Client: The target is tRNA 2-thiouridine synthesizing protein A/cysteine desulfurase from Actinomycetes, possibly just one domain of it. Its sequence is: MSAPAPDLELDCRDLRCPRPVIELARHLAEVPVGGVLAVVATDVAARTDVPAWCRMRGQEFLGEDAADDGAPRYLVRRLS

The starting binder is an antibody Fv: VH: QITLKESGPTLVKPTQTLTLTCTVSGFSLTSYKIHWIRQPPGKALEWLGVINVIGVKYYNAAFMSRLTITKDNSKNQVVLTMNNMDPVDTATYYCARSQLLSFYLDYWGQGTLVTVSS VL: DIQMTQSPSSLSASVGDRVTITCKASQDILEFVAWYQQKPGKAPKLLIYDASSRETGVPDRFSGSGYGTDFTFTISSLQPEDIATYFCQQHYDILLTFGQGTKLEIK

Modelled complex:
């Protein structure tokens, strides 16, 4: 049901767009191909922007869950 | 052809509410964000706010108490409402777009001059 | 908010000259600066984004560079049609801000 545990989690709480997507783009290569990067973000725009970034860059959006404090967490599988 | 066009009153009295409409063509408001920017005569550009593809709004803090941006995707319209106008608000008002994941403004409307005077 | 301080405020140059305009951000914004040209009575036109990426259809005499806080916009060989005001804009934060502008004249 839930996505696999991430290899790296980025704390983007309180960052306004486009900062969460900028951090996603800058750090994706730190996980191996097939690995999972999580973005924790409180700006509601991230709910749309992370999946759109994945589509544009050919990566896999795995879904949204919650961090320990309830903040939204967006999960991305690196495909390339 | 991509176009944006601002329409609304060109003369407003102090304390009145300004309502401007940005009508877009050649692209969908479900795929592009719309920003409002103004330029007082002979002065720099001032960003006012943006409405994103899902309706999330961000406003310049200096204006947020008087400013509302709304949109109707089916009518291709984005509406700026600015309360309590003052002569210092005299400016050319522009709408401009940015792509969903881009934050630079690739197409602008021609602008409309709004004069606020008694 | 991120402030963009642009210099010079005005500039006069001859056709064929190399023109340089600078913009300084109040904090690190990586490469996220855009440059616009605004001719009298017209809306701004996007020339450069991401510090150095030229928008489609923009002549290659227009270029940009920089990273972090210090950014430069260059016209390699000034043409008569380049008379305009030029603005930088940060796009690192959705609360967009512009430089004050540089008015470019041909002497």

What is the site like?

Consultant: It combines a loop stretch, Arg16 to Pro18, and nearby Asp43 with helical surfaces from Arg19 to Arg26 and Val44 to Met56. Numbering is sequential along each chain, not by an antibody scheme. All structures and outcomes here are model predictions, untested by experiment.

Client: Is binding enhanced by isoleucine in place of light-chain Asp93, in CDR-L3?

Consultant: No, predicted binding is greatly diminished. The aspartate forms a salt bridge with the target's Arg16, which isoleucine cannot do, and the mutant has no reliable placement on the target.

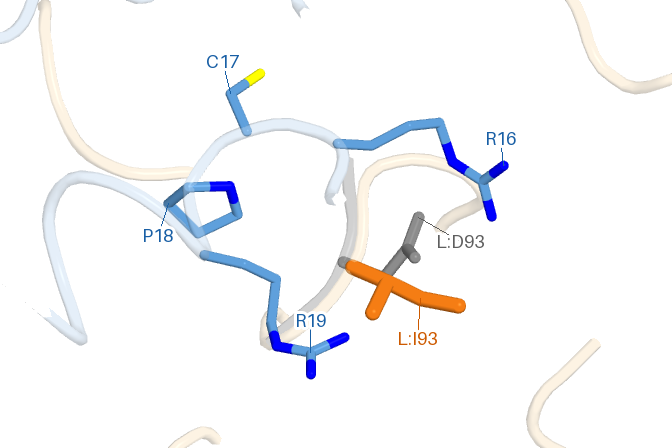
Isoleucine (orange) in place of light-chain Asp93 (gray), overlaid on the earlier pose, with target Arg16 to Arg19 (blue). These views use one predicted model apiece and draw its polar contacts as dashes; the description keeps to bonds found in a majority of the models.

Client: With histidine in place of heavy-chain Leu100 and valine in place of Leu101, in CDR-H3, would binding suffer?

Consultant: Yes, it is predicted to suffer badly. Leu100 rests against target Ala52, while Leu101 covers target Asp49, Ala52, Trp53 and Met56. No convincing pose emerges, perhaps because that hydrophobic cover is disrupted, though neither replacement can be blamed alone.

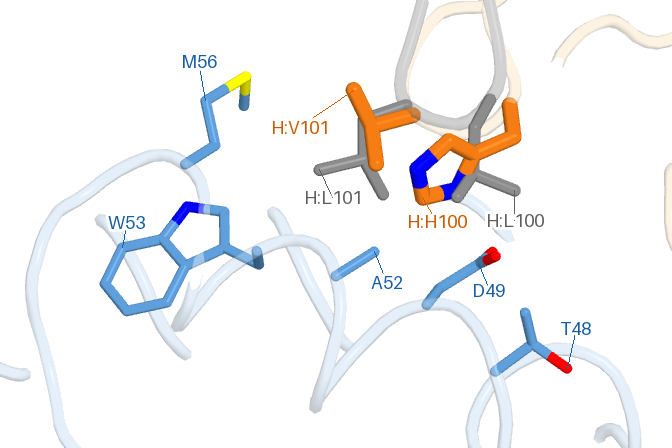
Histidine and valine in place of heavy-chain Leu100 and Leu101, overlaid on the earlier pose, with target Ala52, Trp53 and Met56.

Client: Where does alanine in place of heavy-chain Ile54, in CDR-H2, stand against the best design so far?

Consultant: Ahead in the predictions, so it is carried forward. Isoleucine presses against target Thr48, whereas alanine only grazes it. A smaller side chain may let the loop settle more comfortably.

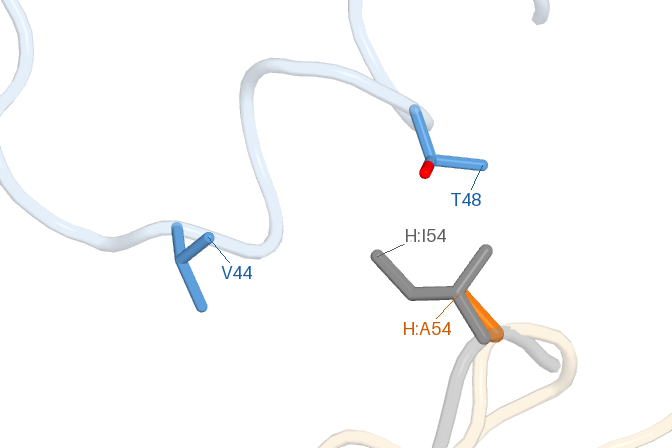
Alanine in place of heavy-chain Ile54, with target Val44 and Thr48.

Client: If that design acquires methionine in place of heavy-chain Asn52 and tyrosine in place of heavy-chain Leu100, which way does binding move?

Consultant: Downward, by the model. Asn52 skims target Ala45 and Leu100 meets target Ala52, but the mutant docks differently, its methionine against target Glu30 and its tyrosine hydrogen-bonded to the backbone of target Glu9. The two effects cannot be separated.

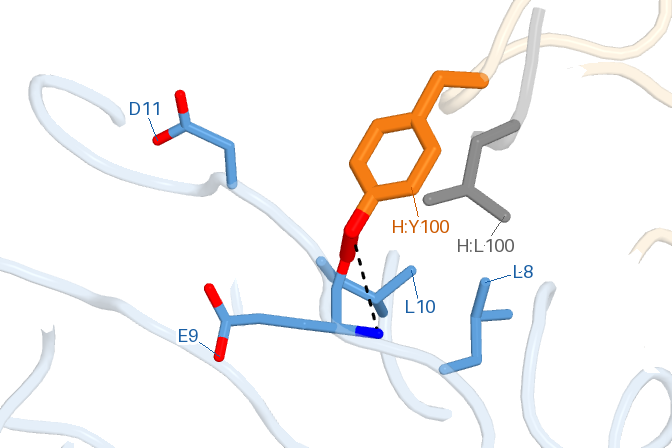
Tyrosine in place of heavy-chain Leu100, with the previous binder overlaid on the new pose beside target Leu8 to Asp11.

Client: What do you anticipate from valine in place of heavy-chain Ile34, in CDR-H1?

Consultant: Essentially no change in predicted binding, and isoleucine stays. The replacement is conservative, and neither residue keeps contact with the target.

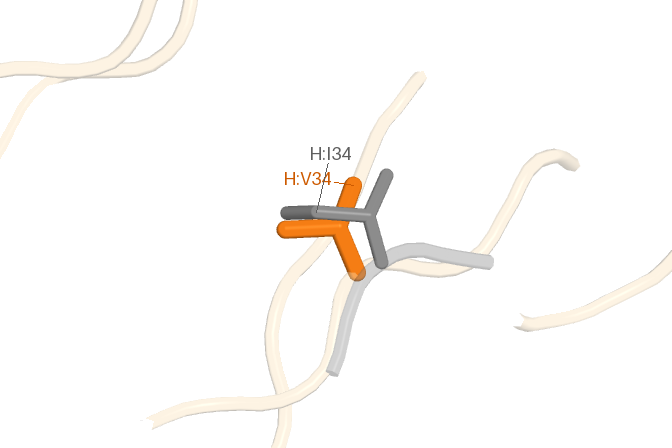
Valine in place of heavy-chain Ile34.

Client: What would you expect asparagine in place of heavy-chain Val53, in CDR-H2, to do to binding?

Consultant: I expect it to weaken it. Valine's faint contact with target Thr48 disappears and the pose changes. With so little contact at stake, valine may matter more for shaping the loop.

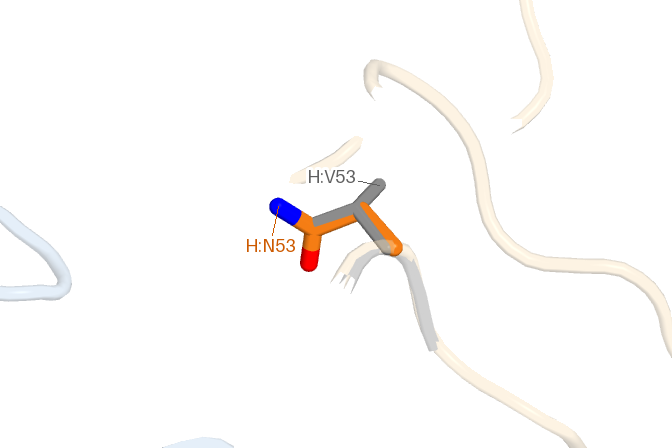
Asparagine in place of heavy-chain Val53, with the previous binder overlaid on the new pose.

Client: Is binding enhanced by aspartate in place of heavy-chain Gly55, in the same loop?

Consultant: Yes, computed binding is enhanced, and the aspartate is kept. Neither residue has a lasting partner on the target, so the contacts do not explain the gain.

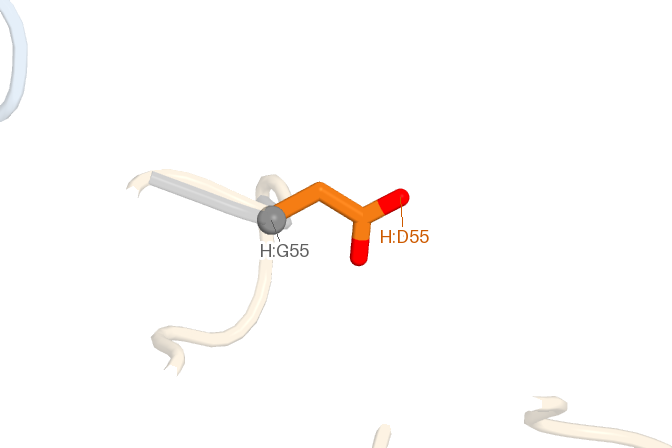
Aspartate in place of heavy-chain Gly55.

Client: Would binding suffer with isoleucine in place of light-chain Phe32, in CDR-L1?

Consultant: Yes, severely, the model predicts. The ring lies against target Ile22, while isoleucine meets target Arg26 in an altered pose. A broad aromatic face probably seats this loop on the helix better than a branched side chain.

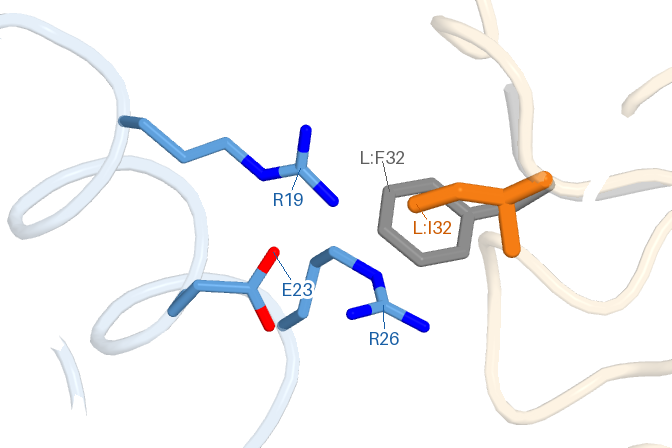
Isoleucine in place of light-chain Phe32, with the previous binder overlaid on the new pose beside target Arg19, Glu23 and Arg26.

Client: Where does histidine in place of heavy-chain Phe103, in CDR-H3, stand?

Consultant: Level with the best design so far in predicted binding, so this mutant is set aside. Phenylalanine touches target Cys17 and Pro18; histidine retains only Pro18. Heavy-chain Tyr58 also trades target Cys17 for Arg16. A smaller, more polar ring apparently suffices.

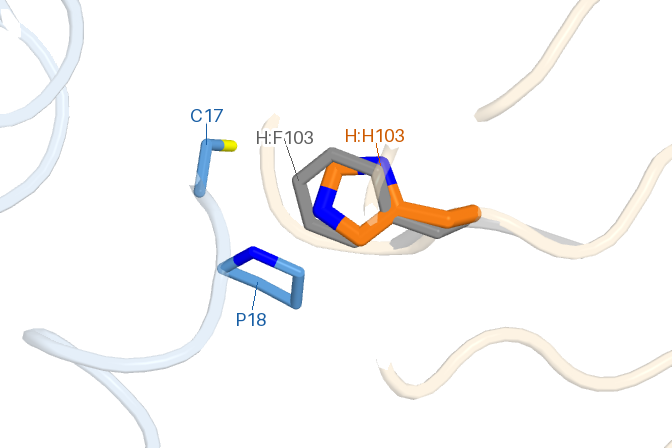
Histidine in place of heavy-chain Phe103, with target Cys17 and Pro18.

Client: Which way would binding move with threonine in place of light-chain Asp93?

Consultant: Sharply downward, in the prediction. The salt bridge to target Arg16 is gone, threonine finds no stable partner, and the binder repositions. Since polar and hydrophobic replacements both fail, the negative charge is probably what counts.

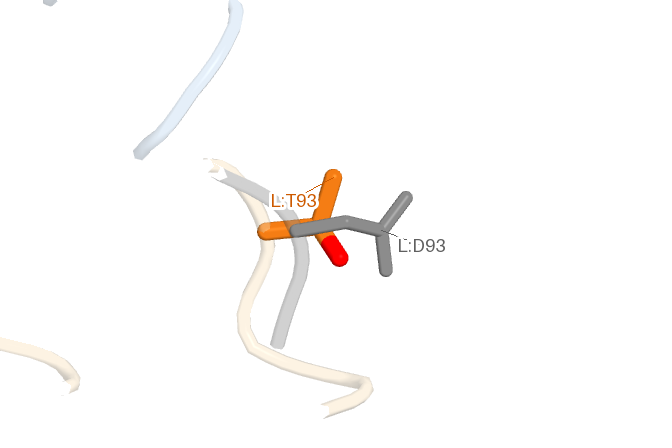
Threonine in place of light-chain Asp93, with the previous binder overlaid on the new pose.

Client: What do you anticipate from alanine in place of heavy-chain Tyr32, in CDR-H1, together with histidine in place of heavy-chain Phe103?

Consultant: A predicted improvement, and both are carried forward. Histidine again keeps target Pro18 and loses Cys17, while heavy-chain Tyr58 switches from target Cys17 to Arg16. Histidine alone is neutral, which points to the alanine or the pairing. Neither tyrosine nor alanine at position 32 steadily touches the target, so any effect is presumably indirect.

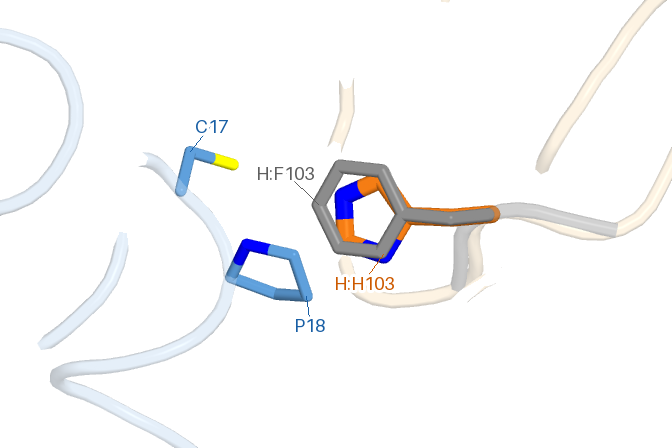
Histidine in place of heavy-chain Phe103 in the double mutant, with target Cys17 and Pro18.

Client: What would lysine in place of heavy-chain Leu101 do to binding, if anything?

Consultant: Weaken it, according to the model. Leucine's largely hydrophobic patch is abandoned for another pose, where lysine hydrogen-bonds to the backbone of target Asp11 and, through its own backbone, to target His27. A charge seems unwelcome in the original patch, despite target Asp49.

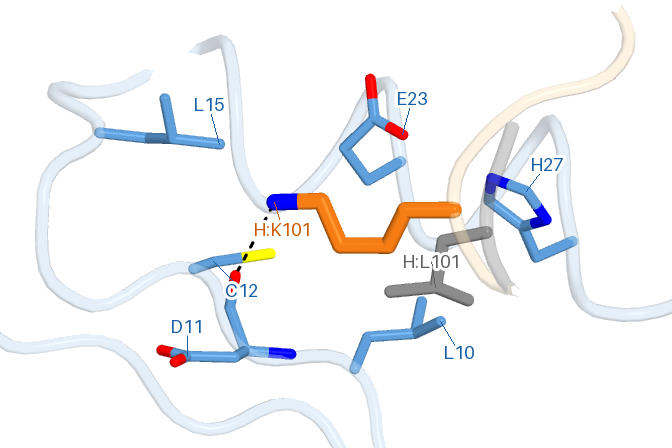
Lysine in place of heavy-chain Leu101, with the previous binder overlaid on the new pose beside target Asp11 and His27.

Client: Is binding enhanced by phenylalanine in place of that same Leu101?

Consultant: No, modelled binding is greatly diminished. The ring keeps leucine's partners and adds target Val21, but heavy-chain Leu100 comes off target Ala52. The extra bulk may displace the loop: touching more residues need not mean fitting better.

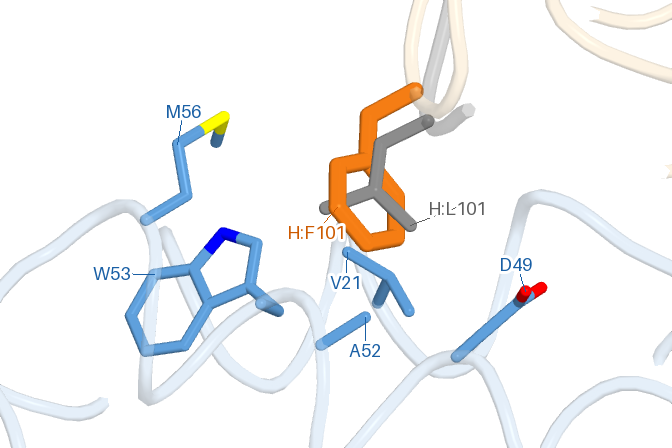
Phenylalanine in place of heavy-chain Leu101, with target Val21, Asp49, Ala52, Trp53 and Met56.

Client: Would binding suffer with asparagine in place of heavy-chain Lys33, in CDR-H1?

Consultant: No, it is actually predicted to improve, and asparagine is kept. Neither residue holds on to the target. Shedding a positive charge might suit an arginine-rich site, but that is conjecture.

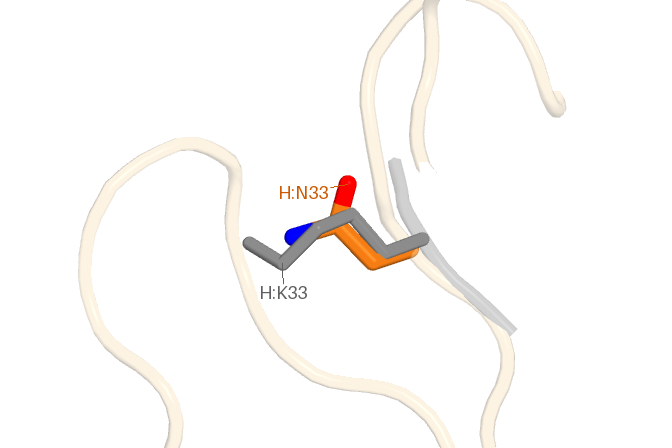
Asparagine in place of heavy-chain Lys33.

Client: Where does threonine in place of heavy-chain Leu100 stand against the best design so far?

Consultant: Level, as computed, so leucine remains. Leucine sits against target Ala52, whereas threonine just brushes it and target Asp49. Close packing here appears dispensable.

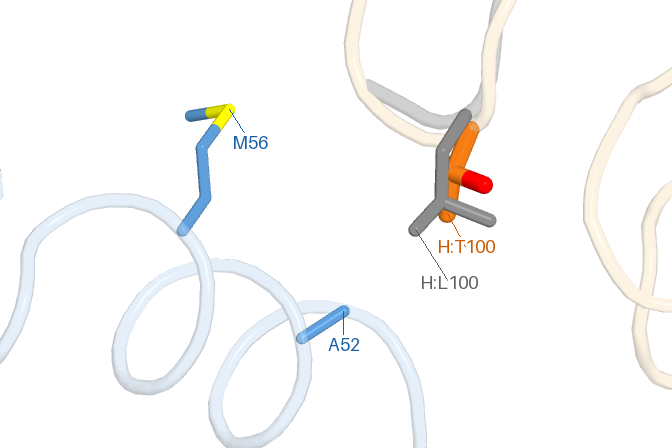
Threonine in place of heavy-chain Leu100, with target Ala52 and Met56.

Client: If the design acquires isoleucine in place of heavy-chain Val56, in CDR-H2, which way does binding move?

Consultant: Predicted binding stays flat, and valine is retained. Both touch target Val44; the larger isoleucine also reaches target Ala45, without evident benefit.

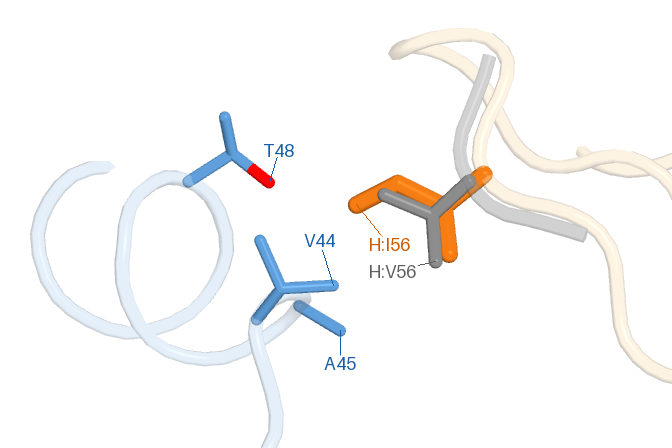
Isoleucine in place of heavy-chain Val56, with target Val44, Ala45 and Thr48.

Client: What do you anticipate from tryptophan in place of light-chain Tyr92 and tyrosine in place of light-chain Leu95, in CDR-L3?

Consultant: A steep predicted decline. Tryptophan still lies against target Arg19 but loses the hydrogen bond to it and the contact with target Ile22. Position 95 stays on target Arg16. Elsewhere, heavy-chain Tyr58, heavy-chain Leu101 and light-chain Leu30 lose target Arg16, Ala52 and Arg26 respectively. Added bulk may loosen the interface, though either replacement could be responsible.

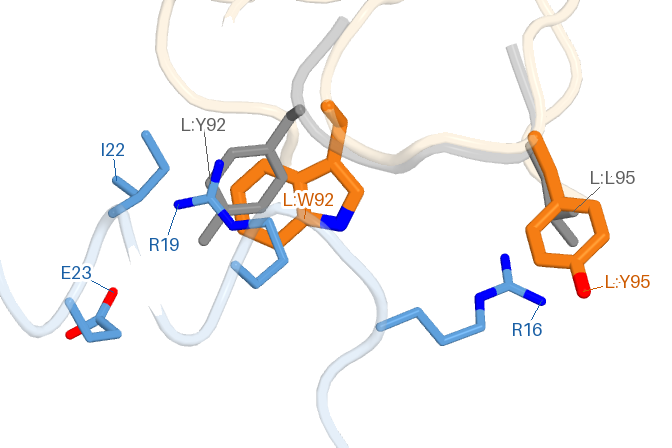
Tryptophan and tyrosine in place of light-chain Tyr92 and Leu95, with target Arg16, Arg19 and Ile22.

Client: Which design comes out best overall?

Consultant: The one carrying heavy-chain Ala32, Asn33, Ala54, Asp55 and His103, with the light chain unchanged. It is predicted to bind far better than the start. In its confidently modelled interface, Ala54 rests on target Thr48, and His103 touches both target Cys17 and Pro18. Its sequence is: VH: QITLKESGPTLVKPTQTLTLTCTVSGFSLTSANIHWIRQPPGKALEWLGVINVADVKYYNAAFMSRLTITKDNSKNQVVLTMNNMDPVDTATYYCARSQLLSHYLDYWGQGTLVTVSS VL: DIQMTQSPSSLSASVGDRVTITCKASQDILEFVAWYQQKPGKAPKLLIYDASSRETGVPDRFSGSGYGTDFTFTISSLQPEDIATYFCQQHYDILLTFGQGTKLEIK

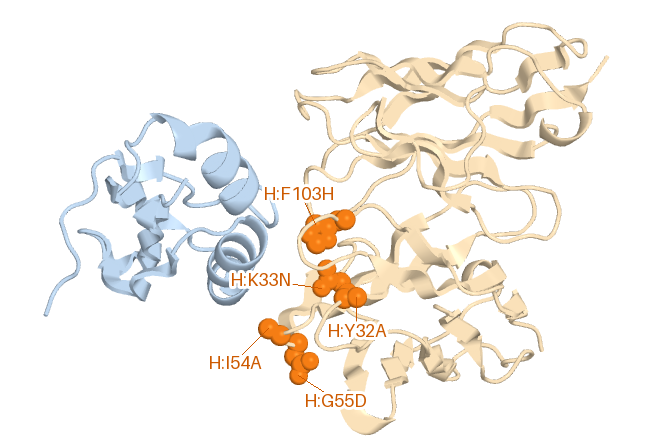
The final complex, with the target pale blue, the binder pale orange and side chains that differ from the start as orange spheres.

Client: What does this target want from a binder?

Consultant: The predictions favor a negative charge at light-chain 93 for target Arg16, an aromatic ring at light-chain 32 for target Ile22, and a leucine-sized hydrophobe at heavy-chain 101 for the patch around target Trp53. They also retain hydrogen bonds from light-chain Tyr92 to target Arg19, from heavy-chain Tyr58 to target Asp43, and between the backbones of light-chain Ile94 and target Cys17.

Heavy-chain 56, 100 and 103 tolerate modest changes. The predicted gains lie around the edge, in CDR-H1 and CDR-H2, including a small residue facing target Thr48. Avoid neutralizing light-chain Asp93, putting charge or bulk at heavy-chain 101, placing asparagine at heavy-chain 53, or enlarging light-chain 92 and 95 together.